# Substitutions in a minibinder against Cas2

The target is the CRISPR-associated endoribonuclease Cas2.

Target sequence: MLFWVIYDISDDRLRLKVSEKCKDYGLKRLQKSAFFGDMSKNSAETLAVEVEKILSDEKNTEEDCVFLLPMCKSCISKKITIGRGFDEEQFMDKFYTFFR

Starting binder sequence: DKDKDGDVVELKIEMKFPEDGEFPIAYEGRSKDNPKIRVFALLYKDEDGNYELFIIVKKGKIAAIYPAEVKKGDRVIFSDEKLKIKVIVDLQ

Co-folded model of the target and the binder:
């Protein structure tokens, strides 16, 4: 199952730890704060547990987050969100498309 | 006055289809008008050969995702009233 992993983490050490975990799971860096690759659902859940432990640090802020997103339209409801104070209603299947 | 947390923020993104056909293509950026607003985008080619665009908009604590099936040359516009944001993605 292909996952897109993105994060927004303010503390440099925590951010490095998260990025190193993504690499440990065989994910490829796409951008400064984004990884992509194939993981089983179980591996994604295990990665999520490890990231949750990293973000339990006192330097973690309320705006820090990690999203593990499956790349299947029918799977988007299976996304894994790590962070505090997020409004789950904001994760909606909305489509706005304008054609030529 | 300048655009602040109360005004609608517009972000324009250009994503080019890769010449070598290597997917996915990703973008990340931050609004100059409101630096708390971050946008992440992924252009992905599925196993059926269809293109999908994923947009994540994060404004501090609030985040939203907008998956869309797209074609080269599309202009995709996402608006969210709660986030007070408009994202325009030109696919080239």
């Amino acid at each position: 199952m292909l996952f897109w992993v993105i994060y927004d983490i303010s503390d440099d050490r925590l951010r490095l730890k998260v990025s190193e975990k993504c690499k440990d799971y065989g994910l490829k860096r796409l951008q400064k704060s984004a990884f992509f690759g194939d993981m089983s659902k179980n591996s994604a859940e295990t990665l999520a547990v490890e990231v949750e432990k990293i973000l339990s640090d006192e330097k973690n802020t309320e705006e820090d987050c990690v999203f593990l997103l499956p790349m299947c339209k029918s799977c988007i409801s299976k996304k894994i969100t790590i962070g505090r104070g997020f409004d789950e209603e904001q994760f909606m299947d909305k489509f706005y498309t304008f054609f030529r | 006055d300048k655009d602040k947390d109360g005004d609608v923020v517009e972000l324009k993104i250009e994503m080019k289809f890769p010449e070598d056909g290597e997917f996915p293509i990703a973008y990340e950026g931050r609004s100059k008008d409101n630096p708390k607003i971050r946008v992440f985008a992924l252009l992905y080619k599925d196993e059926d050969g269809n293109y999908e665009l994923f947009i994540i908009v994060k404004k501090g604590k609030i985040a939203a995702i907008y998956p869309a099936e797209v074609k080269k040359g599309d202009r995709v516009i996402f608006s969210d009233e709660k986030l007070k944001i408009k994202v325009i993605v030109d696919l080239q």

Every structure and binding outcome here is a computational prediction, not a measurement.

## Round 1: R38Y/F40L

If we introduce R38Y/F40L, the prediction is much looser binding. In the starting binder, R38 forms a salt bridge with target D8, while F40, on the same strand, rests against target W4 and I6. The variant has no reliably modelled pose, so its contacts are unknown. Losing the charge or shrinking the hydrophobic side chain could each be responsible. The starting design remains the baseline.

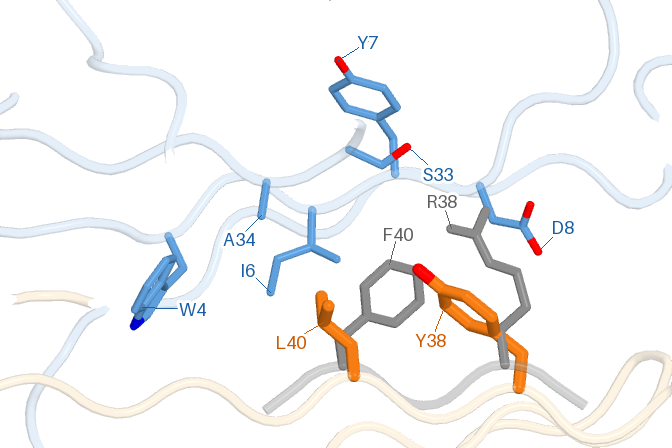
Binder R38Y/F40L near target W4, I6 and D8, with old side chains in gray, new ones in orange and target residues in blue. Throughout, dashed lines are the polar contacts of just the one model drawn; the description keeps to bonds found in a majority of the models.

## Round 2: K36R/P67E

Against Cas2, K36R/P67E makes for a better predicted binder. The binder's loop residue K36 only grazes target E63, whereas R36 forms a salt bridge with it. On the fifth strand, P67 just brushes target K94, but E67 lies against target F95. Replacing proline also restores a backbone NH, which may suit a strand at an interface. Either change could contribute, and both enter the baseline.

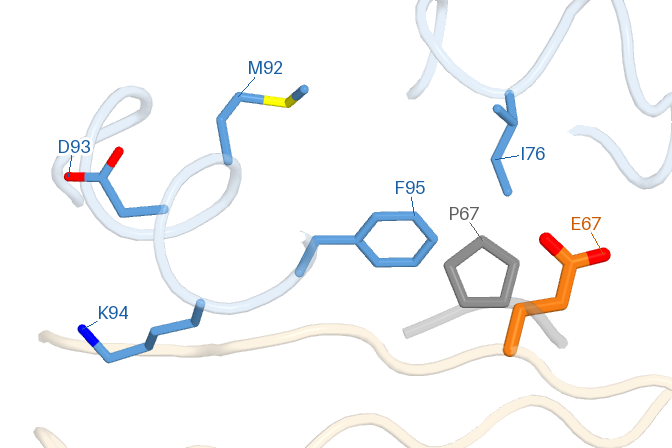
Binder P67E beside target K94 and F95.

## Round 3: I56V/A68Y

With I56V/A68Y, the binder likely ranks above the baseline. On the fourth strand, the smaller V56 keeps isoleucine's contacts with target W4, I6 and F67, and trades target L69 for F91. Binder A68 has no lasting contact, while Y68 reaches target F98, which binder F78 stops touching. The aromatic pairing is a plausible gain, though it cannot be separated from the repacking around V56. Both substitutions are carried forward.

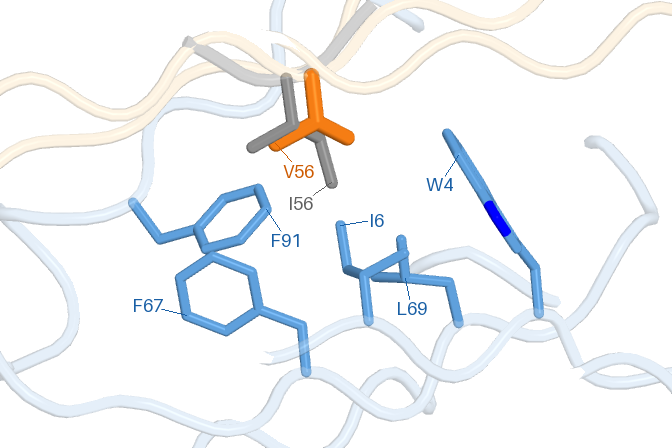
Binder I56V among target W4, I6, F67, L69 and F91.

## Round 4: Y27V/Y68V

Y27V/Y68V probably impairs binding. Binder position 27, on the second strand, only skims target Q31 with either side chain. The clearer difference is at 68, where valine loses tyrosine's contact with target F98, presumably because it is too short. An effect of Y27V on the binder's own fold is also possible. The baseline stays.

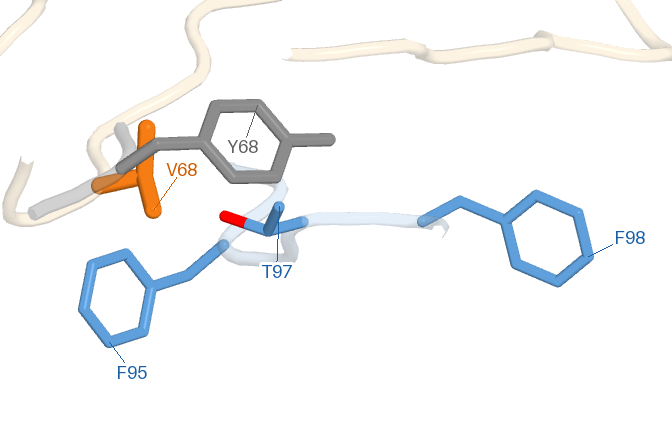
Binder Y68V near target F95 and F98.

## Round 5: R36N/G49K

Carrying R36N/G49K, the binder is probably no different in strength from the baseline. Neutral N36 gives up the salt bridge with target E63, and binder position 49 makes no stable target contact as glycine or lysine. This suggests that the loop's salt bridge is dispensable, and points tentatively to P67E as the useful half of round 2. Neither substitution is kept.

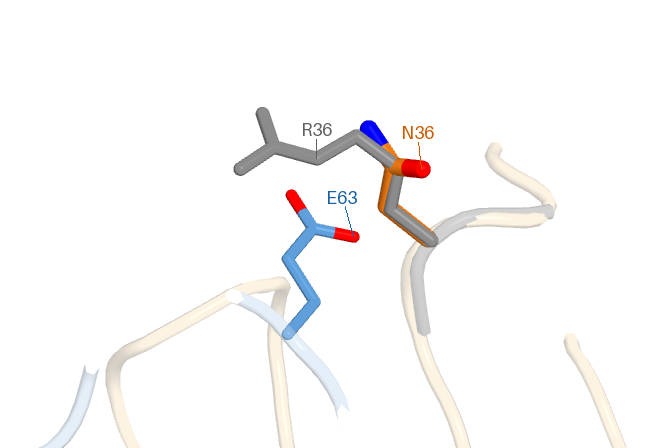
Binder R36N beside target E63.

## Round 6: A63T/L83D

Introduce A63T/L83D, and we can expect far looser binding. Binder A63, on the fifth strand, tucks against target F67 and F91 while its backbone hydrogen-bonds to the backbones of target Q90 and M92. Binder L83, in a loop, also touches target M92. Neither replacement holds a contact, the binder shifts, and its I65 loses a backbone bond to target M92. Threonine may crowd a tight site, and aspartate is a poor partner for methionine. The baseline is unchanged.

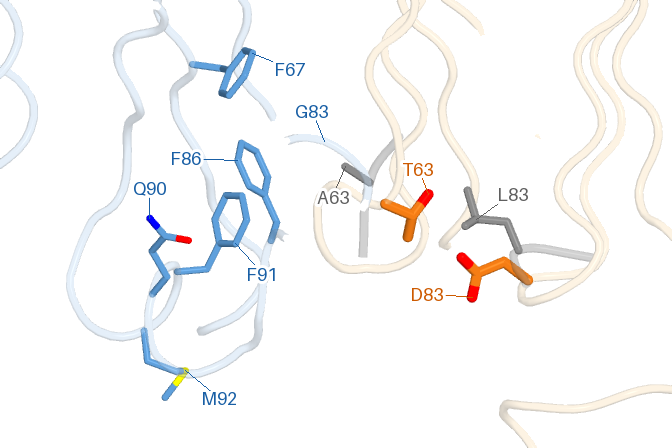
Binder A63T/L83D near target F67, Q90, F91 and M92.

## Round 7: K58R/Y68R

K58R/Y68R makes for a much worse predicted binder. On the fourth strand, R58 preserves lysine's salt bridge with target D8, its hydrogen bond to the target E63 backbone and its contact with target C65, but loses target F86. Nearby, binder K61 lets go of target E62 and E63. R68 leaves target F98 and only grazes target Y96. Lost packing in both regions may explain the drop, and the pair is discarded.

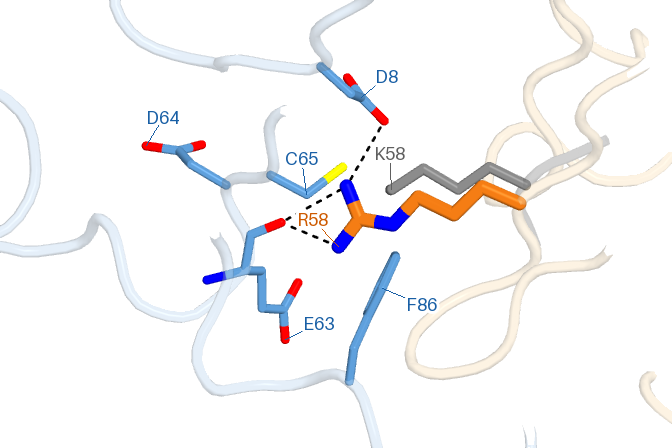
Binder K58R near target D8, E63, C65 and F86.

## Round 8: E28D/F40W

With E28D/F40W, the binder likely ranks alongside the baseline. On the second strand, D28 keeps glutamate's hydrogen bond to the target S33 backbone and its contact with target Q31, though it packs less widely. W40 still covers target W4 and I6 and extends to target Y7 and D8. Both may be tolerated, or a gain may offset a loss. The baseline keeps E28 and F40.

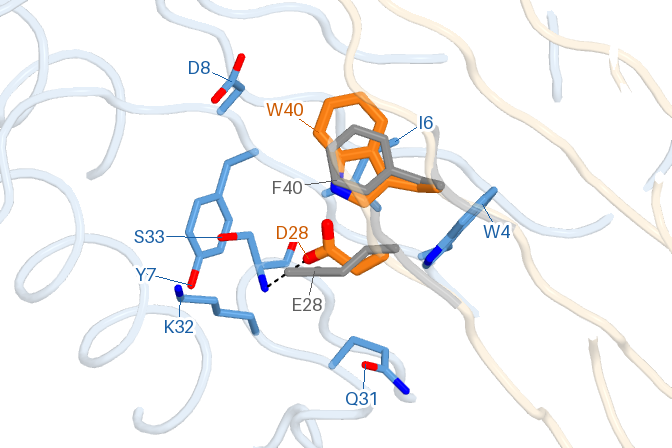
Binder E28D/F40W near target W4, I6, Y7, D8, Q31 and S33.

## Round 9: Y44W/F54N

Y44W/F54N probably makes no difference to binding. On the third strand, W44 swaps tyrosine's contacts with target L2 and F36 for target M71. On the fourth, N54 still touches target W4 and M71 despite being smaller and polar. Binder E52 loses its salt bridge with target K73. This part of the interface appears forgiving, but neither substitution is adopted.

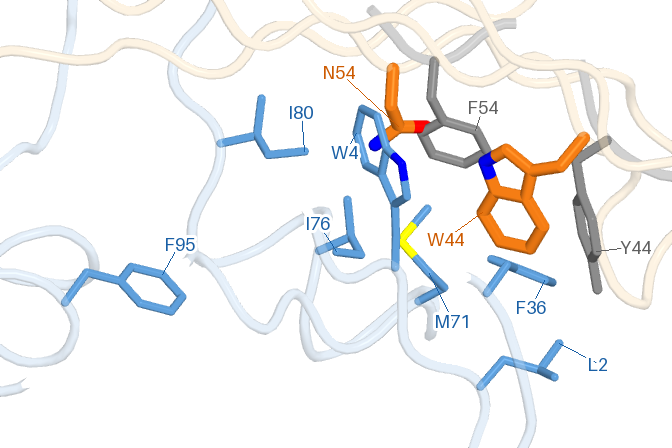
Binder Y44W/F54N near target L2, W4, F36 and M71.

## Round 10: E28T/E67P

Carrying E28T/E67P, the binder is probably weaker than the baseline. T28 loses the hydrogen bond to the target S33 backbone and only brushes target Q31 and K32. Proline at 67 touches target I76 in place of K73 and F95. The pose moves, separating binder F40 from target W4 and binder L42 from target F36. Either the lost bond or the returning proline could be the cause, and the baseline stands.

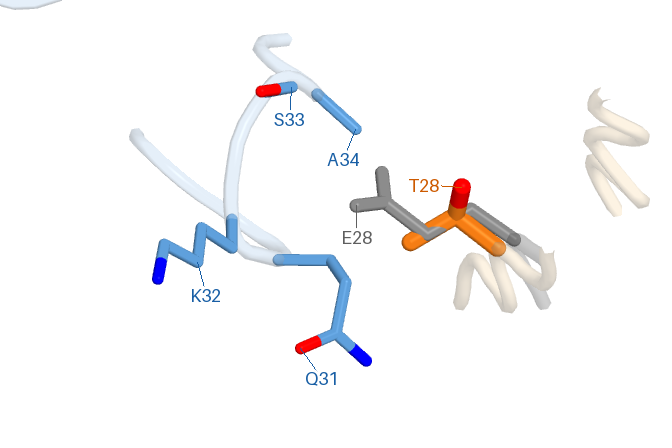
Binder E28T beside target Q31, K32 and S33.

## Round 11: L42F/A63S

If we introduce L42F/A63S, modelled binding becomes much looser. On the third strand, F42 keeps leucine's contacts with target W4, F36 and M71 and adds target L30. S63 still touches target F67, but loses target F91 and the backbone bonds to target Q90 and M92, and the binder shifts. Even a small hydroxyl may be unwelcome between these aromatic rings, although the bulkier F42 could also displace the binder. Both are dropped.

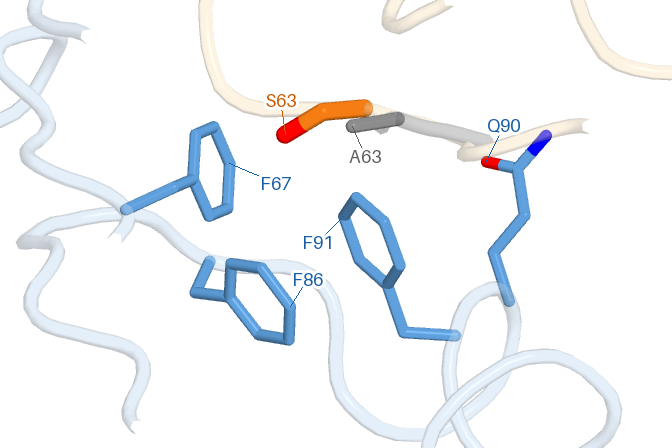
Binder A63S near target F67, Q90 and F91.

## Round 12: E28H/A63V

Against this target, E28H/A63V is predicted to make a far worse binder. H28 only skims target Q31 through S33, with no hydrogen bond to the S33 backbone. V63 keeps target F91 and the backbone bond to target M92, but loses target F67 and the bond to Q90. Binder R30 and R36 also lose their salt bridges to target D8 and E63, respectively. Valine is nonpolar, so size may matter at 63 as well as polarity, though H28 clouds that reading. The baseline stays.

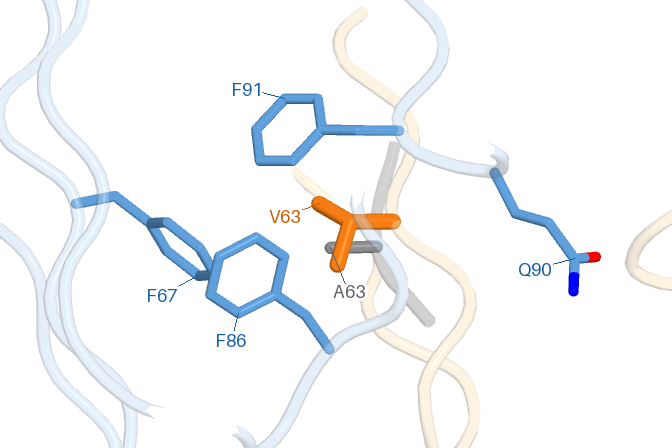
Binder A63V near target F67, Q90 and F91.

## Round 13: R36K/I65L

With R36K/I65L, the binder is expected to rank level with the baseline. K36 maintains the salt bridge with target E63 here. On the fifth strand, L65 loses isoleucine's contact with target D93, but still sits against target I76 and F91 and bonds to the backbones of target M92 and K94. These conservative changes seem to preserve what matters, and neither is carried forward.

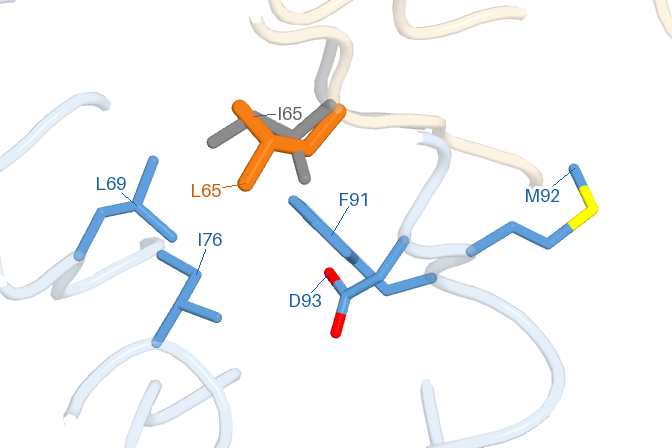
Binder I65L near target I76, F91, M92 and D93.

## Round 14: E28W/R38K

E28W/R38K probably impairs binding severely. W28 makes a backbone hydrogen bond to target Q31 but loses glutamate's packing and its bond to target S33. K38 keeps the salt bridge with target D8. Elsewhere, binder A26 loses its backbone bond to target Q31, binder R30 its salt bridge to target D8, and binder A63 its bond to target Q90. The bulky tryptophan is the likelier disruptor, but it is not tested alone. The baseline is retained.

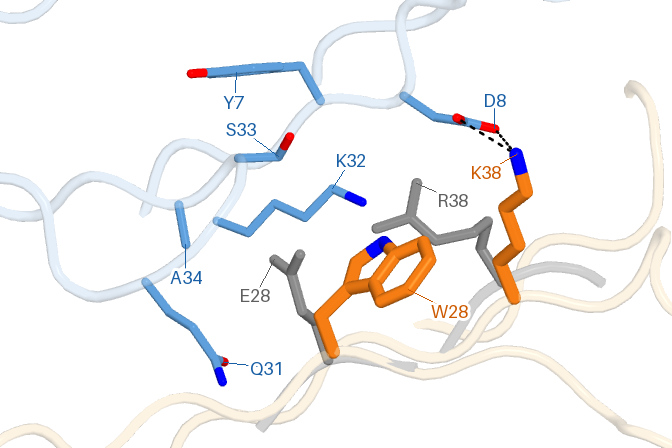
Binder E28W/R38K near target D8, Q31, K32 and S33.

## Round 15: A41F/I62Y

Carrying A41F/I62Y, the binder is predicted to be weaker than the baseline. Binder position 41, on the third strand, only grazes target W4 either way. On the fifth strand, I62 lightly touches target F86, Q90 and M92, and Y62 only Q90. Yet the pose shifts, and binder A63 loses its backbone bonds to target Q90 and M92. Added bulk may disturb the strand pairing indirectly. Neither substitution is kept.

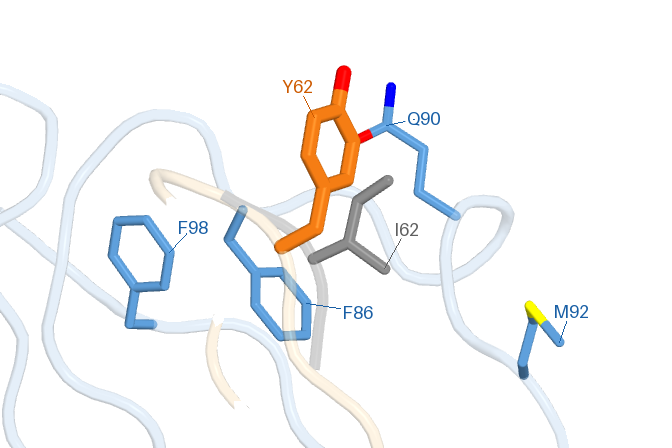
Binder I62Y near target F86, Q90 and M92.

## Round 16: E28A/R30M

With E28A/R30M introduced, we can expect much looser binding. Both sit on the binder's second strand. A28 has no side chain able to hydrogen-bond to the target S33 backbone, and uncharged M30 loses arginine's salt bridge with target D8. New packing elsewhere, including binder F40 against target Y7, apparently cannot make up for these polar losses. The baseline is unchanged.

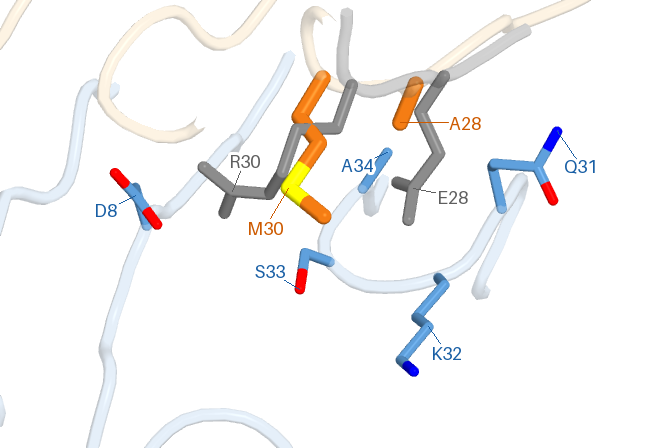
Binder E28A/R30M near target D8, Q31, K32 and S33.

## Round 17: E67H/Y68F

E67H/Y68F makes for an essentially unchanged binder in the predictions. H67 lies against target K73 and F95 just as glutamate does, suggesting that the negative charge is not essential. F68 trades target F98 for Y96, so it still has an aromatic partner. Binder E52 loses its salt bridge with target K73, at no evident net cost. The baseline stays.

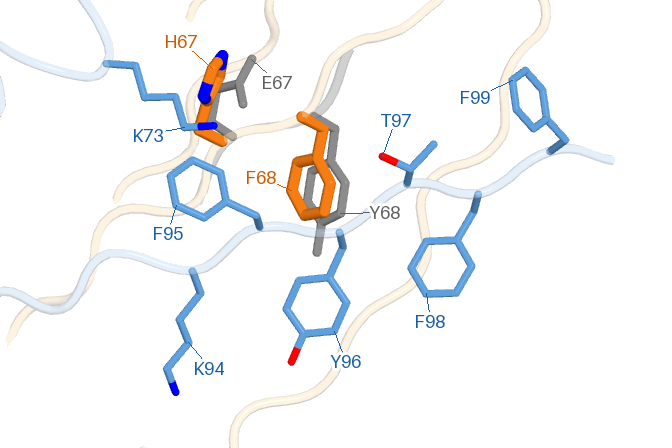
Binder E67H/Y68F near target K73, F95, Y96 and F98.

## The best design and what Cas2 wants

The best design comes from round 3 and carries K36R/I56V/P67E/A68Y. It is predicted to bind better than the starting design, with a confidently modelled interface.

Final sequence: DKDKDGDVVELKIEMKFPEDGEFPIAYEGRSKDNPRIRVFALLYKDEDGNYELFIVVKKGKIAAIYEYEVKKGDRVIFSDEKLKIKVIVDLQ

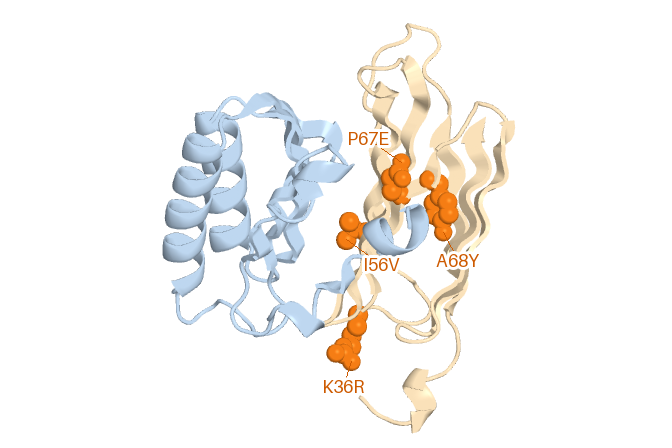
The final complex, with the target in pale blue, the binder in pale orange and the side chains that differ from the start as orange spheres.

Because substitutions come in pairs, these preferences are inferences. The predictions favor a binder whose fifth strand pairs with the target backbone at Q90, M92 and K94. That strand does best with alanine at 63, against target F67 and F91, since every variant with serine, threonine or valine there fares far worse. It accepts isoleucine or leucine at 65, glutamate or histidine in preference to proline at 67, and an aromatic ring at 68 to meet target F98 or Y96.

The target's hydrophobic face around W4, I6 and F36 is covered by binder F40, L42 and V56. Tryptophan appears acceptable at 40, and binder positions 44 and 54 seem more flexible.

Among polar contacts, the predictions favor glutamate or aspartate at binder position 28, the only residues tried there that bond to the target S33 backbone. They also favor keeping binder R30, R38 and K58 around target D8, while the salt bridges from binder R36 and E52 look optional. Avoid neutralizing the cluster around target D8, putting a charge in place of binder L83, or adding bulk at binder positions 41 and 62 together. Above all, the predictions disfavor changes that pull the paired backbones apart.